# Mutations in a minibinder designed against a plant chitinase

The target is a chitinase from a flowering plant (Magnoliopsida).

Target sequence: MTNGFKTLGGNYNYGQADKAIGKDLIANLDLVATDPVVSFRTTIWFWMTPQGNKPSSHDVITGRWSPSAADTSAGRVPGYGVITNIINGGLECGHGQDDRVASRIEFYRRYSQILGVSPGDNLDCYNQRPFA

Starting minibinder: MKEEVLQALITLMAEVSLKVLEKTGDEFKAMKAAYYALSEIEKKEENPEVKEIISIMVEKIKKYLEENGQDTNFDFEEILNQ

Backbone model:
């Protein structure tokens, strides 16, 4: 009973299938409506878990990620923009101005302001090449 | 722990809001959906340190919504159906 939050594949254990669709699990509206805690726990797992050549979003935000030479060449720098690249860069990043990226930034700024925290620098990924 | 949770939750809220904005075209419905998600997570969070962070966030977002004339006692399905 108390492990309802942790029944998703053995406490966040979403193998390769989860990793392949992990970015679509963040803020999955069906999960938010039916099991918001499972949605949140899955999002936290994804946030904390580096995948392939992507840093974890946690390491980006806490300043523990040092971009590689490949990252620097791709324009990937610390900030919310590279978080968007981690989440959905293949669709949203590296194409110049993008309306979804702009909307992400607007909400991110607004929530940062409401909560009294700095949004930081490097908020877009318009000119960042997606992670390979 | 505090910084990690705060930033993860801000990003989650922005993701929820983006997706609801795309479905509804309504920025306040988008924010209400993020508020709902945060409130439901708060109710069931077992870690008291994380729960305290979430509670502070819920109160601040609630106040913002109310200051903008928004009802914070709503059914999430109503948000998605409009």
């Amino acid at each position: 009973m108390t492990n309802g939050f942790k029944t998703l594949g053995g406490n966040y254990n979403y193998g390769q299938a989860d990793k392949a669709i992990g970015k679509d699990l963040i803020a999955n509206l069906d999960l938010v409506a039916t099991d918001p805690v499972v949605s949140f726990r899955t999002t936290i797992w994804f946030w904390m878990t580096p995948q392939g050549n992507k840093p974890s979003s946690h390491d980006v935000i806490t300043g523990r990620w040092s971009p590689s030479a490949a990252d620097t060449s791709a324009g990937r720098v610390p900030g919310y923009g590279v978080i968007t690249n981690i989440i959905n860069g293949g669709l949203e990043c590296g194409h110049g101005q993008d309306d979804r990226v702009a909307s992400r930034i607007e909400f991110y700024r607004r929530y940062s302001q409401i909560l009294g925290v700095s949004p930081g620098d490097n908020l877009d990924c318009y000119n960042q090449r997606p992670f390979a | 722990m505090k910084e990690e949770v705060l930033q993860a939750l801000i990003t989650l809220m922005a993701e929820v809001s983006l997706k609801v904005l795309e479905k509804t075209g309504d920025e306040f419905k988008a924010m209400k959906a993020a508020y709902y998600a945060l409130s439901e997570i708060e109710k069931k969070e077992e870690n008291p340190e994380v729960k305290e962070i979430i509670s502070i966030m819920v109160e601040k977002i609630k106040k913002y919504l109310e200051e903008n004339g928004q009802d914070t006692n709503f059914d999430f399905e109503e948000i998605l159906n409009q």

All structures and effects reported here are computed predictions, not measurements.

## Round 1: E22G

Binder E22, in helix 1, forms a salt bridge with target R100. Its replacement by glycine is strongly disfavored by the calculation, and the starting design remains the incumbent. The mutant cannot be placed reliably on the target. Glycine removes the charge but also tends to destabilize helices, so the lost bridge need not be the cause.

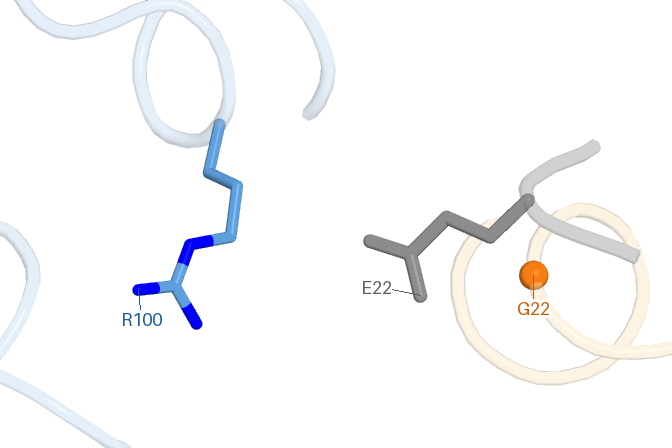
E22G beside target R100, with the old side chain in gray, the new one in orange and target residues in blue. These views use one predicted model apiece and draw its polar contacts as dashes; only those that persist from model to model count as bonds in the text.

## Round 2: A37L

Binder A37, in helix 2, has no lasting contact with the target. Leucine here is predicted to strengthen binding, and the mutant becomes the incumbent. L37 reaches target V32 and P36, probably burying nonpolar surface that alanine is too short to cover.

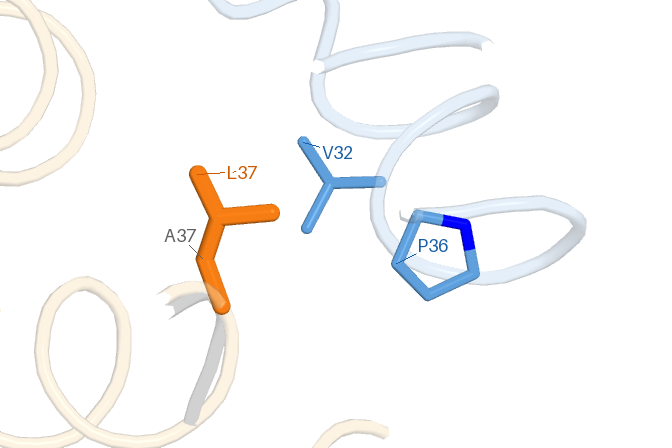
A37L with target V32 and P36.

## Round 3: V50I

In helix 3, binder V50 makes no persistent target contact. Isoleucine leaves the prediction essentially unchanged and is not kept. Its extra carbon finds no partner on the target.

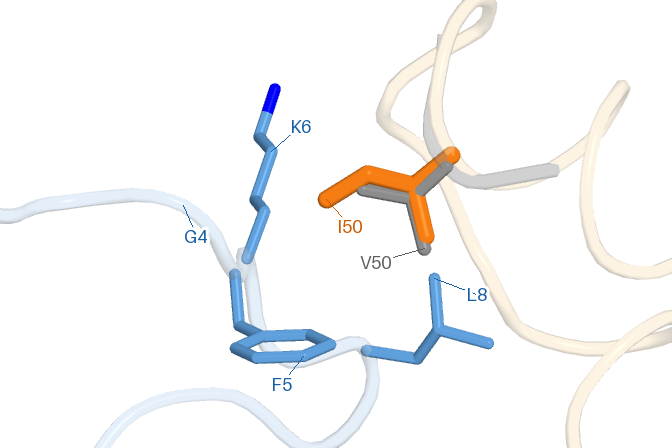
V50I with target G4, F5, K6 and L8.

## Round 4: E15F

Binder E15, in helix 1, lies against target I26 and I87 and forms a salt bridge with R104. The phenylalanine mutant comes out level with the incumbent, which stays. The ring rests on target I87 and R104, and this packing may offset the lost charge pair.

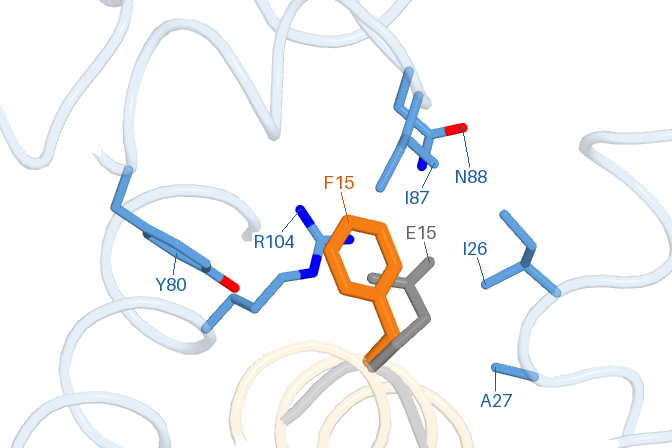
E15F among target I26, Y80, I87 and R104.

## Round 5: I10V, E15R and S17P

All three positions lie in binder helix 1. I10 contacts target Y108 and L115, E15 pairs with target R104, and S17 touches target F107 and hydrogen-bonds to Y111. The combination comes out far behind in the prediction and is discarded.

The binder adopts a different pose: V10 meets target W47, R15 hydrogen-bonds to target Y108 and the S118 backbone, and P17 loses contact. Proline may disrupt the helix, and arginine may be repelled by target R104, but neither effect is isolated.

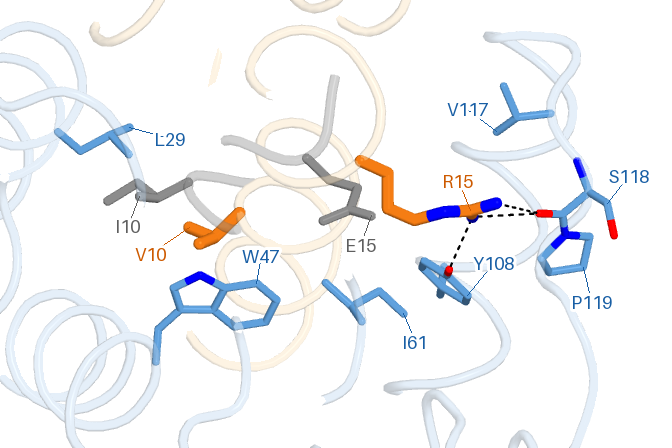
E15R and I10V near target W47, I61, Y108 and S118, with the old binder laid onto the new pose.

## Round 6: E49K

Binder E49, in helix 3, does not engage the target. Reversing its charge has no appreciable predicted effect, and the incumbent stands. K49 is equally detached, although a few contacts in helix 1 rearrange.

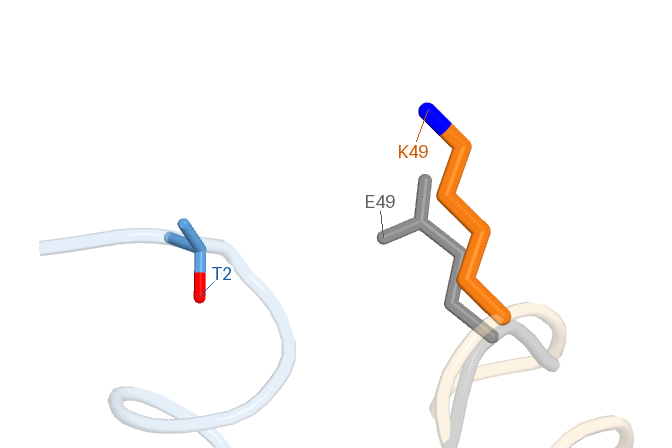
E49K with target T2.

## Round 7: A8D, K44R and I54V

Binder A8 (helix 1) rests against target W47, K44 (helix 2) touches target V37, and I54 (helix 3) has no regular partner. The triple mutant is favored by the calculation and becomes the incumbent.

In a shifted pose, D8 hydrogen-bonds to target W47 and H58, while R44 and V54 make no stable contacts. Binder I10 gains target Y111 and V117, and binder L12 moves from target F40 to W47. A carboxylate suits the ring NH donors of tryptophan and histidine, making D8 a plausible contributor, but the three mutations are not tested separately.

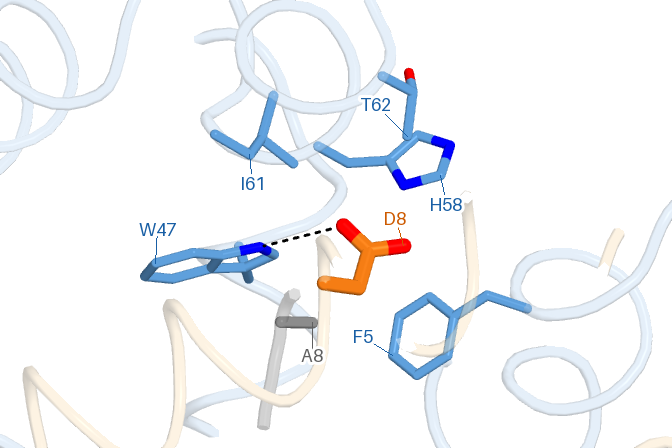
A8D with target W47, H58, I61 and T62.

## Round 8: E15I

Binder E15 still touches target I87 and pairs with R104. Isoleucine is predicted to weaken binding and is dropped. It contacts target W47 and I87 but leaves R104 without this partner. Phenylalanine, tolerated in an earlier incumbent, does reach R104, which suggests that position 15 needs to engage the arginine through either charge or packing.

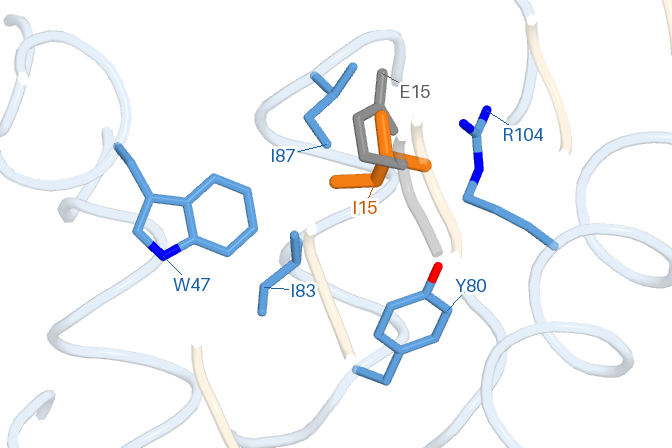
E15I with target W47, Y80, I87 and R104.

## Round 9: L18Q

Binder L18, in helix 1, leans against target R104. Glutamine comes out ahead in the prediction and is carried forward. It keeps that contact and adds hydrogen bonds to target S103 and the R104 backbone, so an amide appears to suit this polar site better than a hydrocarbon.

Binder E22 meanwhile loses its bridge to target R100 and sits near the like-charged target E92. The bridge is therefore dispensable here, which points toward glycine itself as the difficulty in round 1.

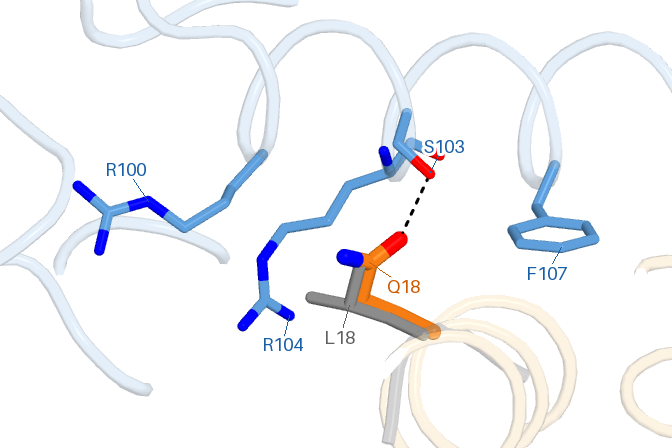
L18Q with target R100, S103, R104 and F107.

## Round 10: E27V

Binder E27, in helix 2, lies along target R110 and forms a salt bridge with it. The calculation is indifferent to valine, so glutamate is retained. V27 only grazes target F107 and R110, implying that this bridge contributes little.

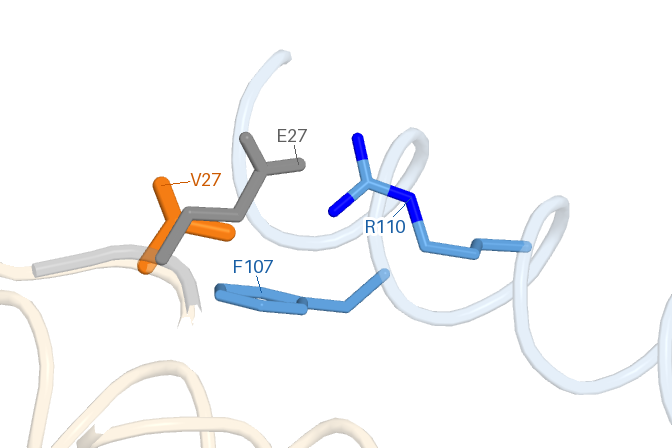
E27V beside target F107 and R110.

## Round 11: V50I

The helix 3 mutation returns in the current incumbent, where binder V50 still lacks a target partner. Predicted binding again holds steady, and the mutation is not adopted. I50 remains clear of the interface.

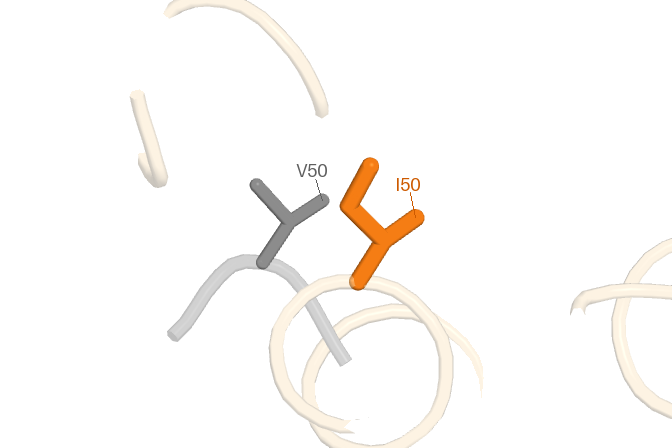
V50I, with no target residue close enough to be drawn.

## Round 12: E45S

Binder E45, in the loop after helix 2, brushes target F5. Serine is neither favored nor disfavored, and the incumbent is unchanged. The pose shifts and S45 hydrogen-bonds to target D24, but binder I10 loses target S112 and V117, so gains and losses may cancel.

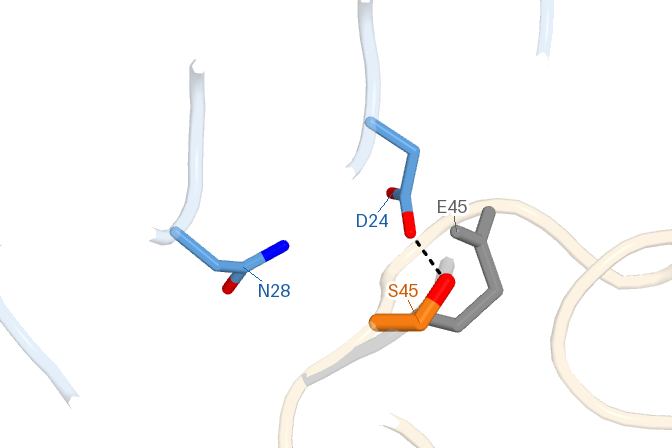
E45S with target D24 and N28, the old binder laid onto the new pose.

## Round 13: E46P

The neighboring binder loop residue, E46, has no consistent target contact. Proline makes no real difference to the prediction and is set aside. It also stays off the target, and the loop presumably accommodates its rigid backbone.

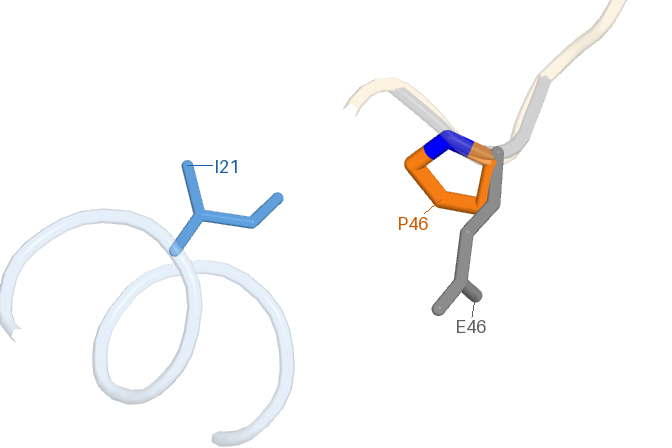
E46P with target I21, the old binder laid onto the new pose.

## Round 14: L21F, A34F and K60Q

Binder L21 (helix 1), A34 (helix 2) and K60 (helix 3) contact target F107, Y111 and L115, respectively. Together the mutations are predicted to weaken binding greatly, and they are rejected.

F21 and Q60 keep the same partners, but F34 meets target F40 instead of Y111, and binder Q18 loses its hydrogen bond to the target R104 backbone. A large ring may not fit the space that alanine occupies, although no single mutant tests this.

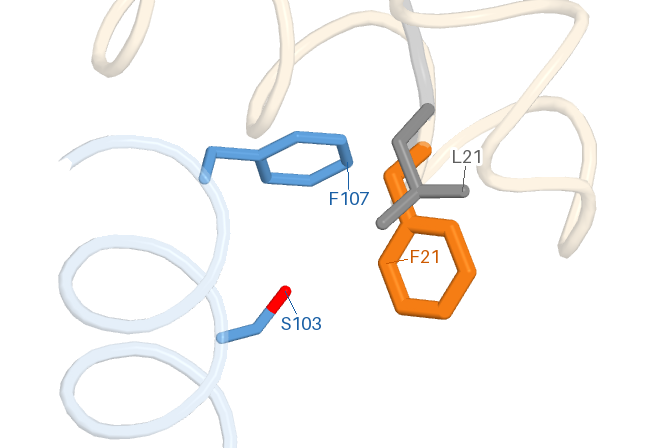
L21F with target S103 and F107.

## Round 15: Y36W, E45S and E46K

Binder Y36, in helix 2, rests on target F40; in the loop, E45 skims target F5 and E46 is free. This set ties with the incumbent in the prediction and is not kept. The pose shifts, W36 spans target L29 and F40, and both loop residues lightly touch target D24. Binder L37 loses target F40, perhaps offsetting the larger ring's reach.

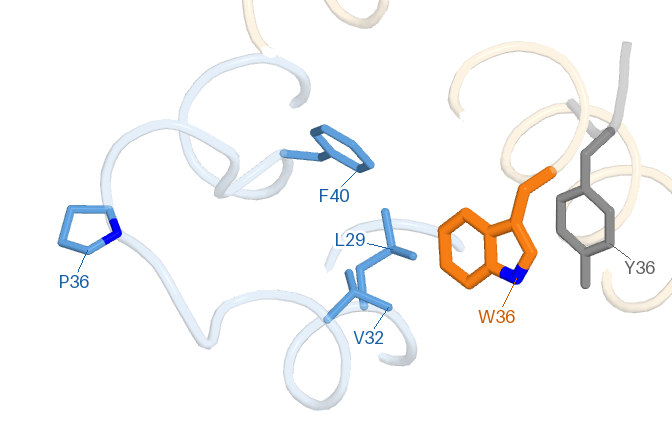
Y36W with target L29, V32, P36 and F40.

## Round 16: L21Y, E45W and E77W

Binder L21 contacts target F107, while E45 and E77 (helix 4) only graze target F5 and A33. The three aromatics leave predicted binding about where it was, and the incumbent remains.

In a shifted pose, Y21 touches target S103 and F107, and W77 reaches target T34. W45 contacts target G9, V37 and F40 and hydrogen-bonds to the L8 backbone. These added contacts do not explain the flat result. An aromatic ring at position 21 is at least tolerable in this combination.

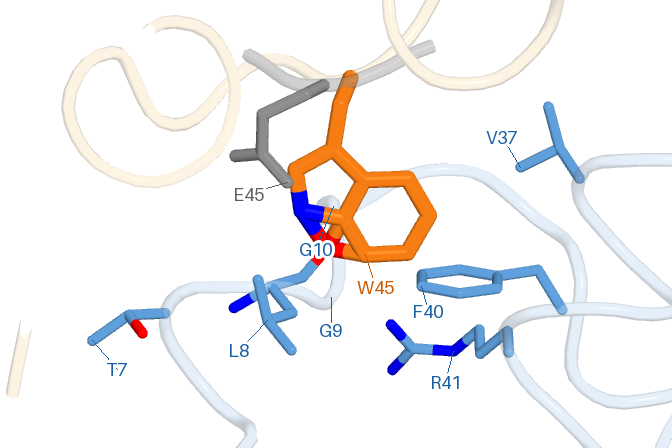
E45W among target L8, G9, V37 and F40, with the old binder laid onto the new pose.

## Round 17: E46K

Binder E46, which has no regular target partner, now becomes lysine on its own. The prediction scarcely moves, and the mutation is not retained. K46 forms no lasting contact either, suggesting that charge matters little here.

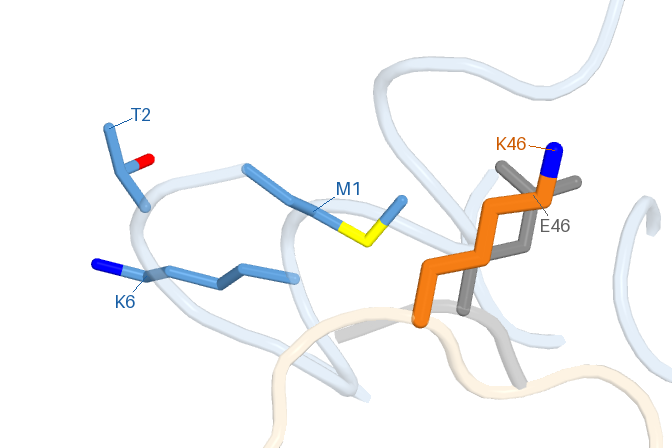
E46K with target M1, T2 and K6.

## The design carrying A8D, L18Q, A37L, K44R and I54V

The best design is the incumbent from round 9. It comes out far ahead of the start in the prediction, and its interface is modelled with confidence.

Final sequence: MKEEVLQDLITLMAEVSQKVLEKTGDEFKAMKAAYYLLSEIEKREENPEVKEIVSIMVEKIKKYLEENGQDTNFDFEEILNQ

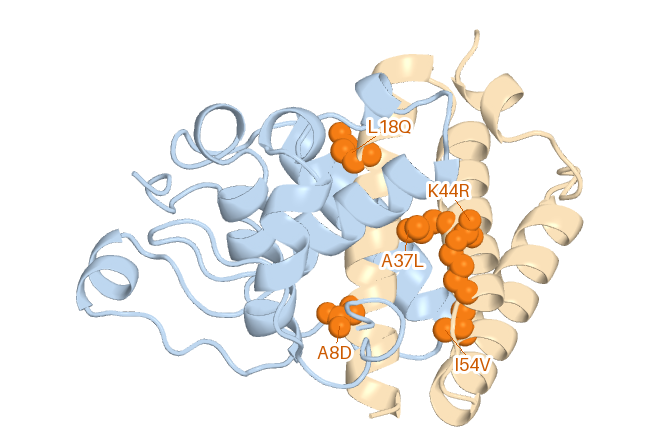
The final complex, with the target in pale blue, the binder in pale orange and side chains that differ from the start as orange spheres.

## What the predictions favor against this chitinase

The modelled interface centers on binder helix 1. Nonpolar binder I10, M13, A14 and L21, supported by A30, M31, A34, M57 and I61, cover target F107, Y108, Y111, I114 and L115. Binder T11 and L12 meet target W47, and S17 hydrogen-bonds to target Y111. Leucine is preferred to alanine at binder position 37, which ends up beside target F40.

Polar sites favor matched partners: glutamine at binder position 18 for target S103 and R104, and glutamate, or comparably phenylalanine, at 15 for R104. Aspartate at 8 complements target H58, though its support comes from a combined mutation. The salt bridges from binder positions 22 and 27 appear dispensable, and the changes tried at 45, 46, 49 and 50 bring no predicted gain.

The predictions argue against glycine at binder position 22 and isoleucine at 15. Proline at 17, arginine at 15 and a bulky ring at 34 also warrant caution, although each appears only within a disfavored combination.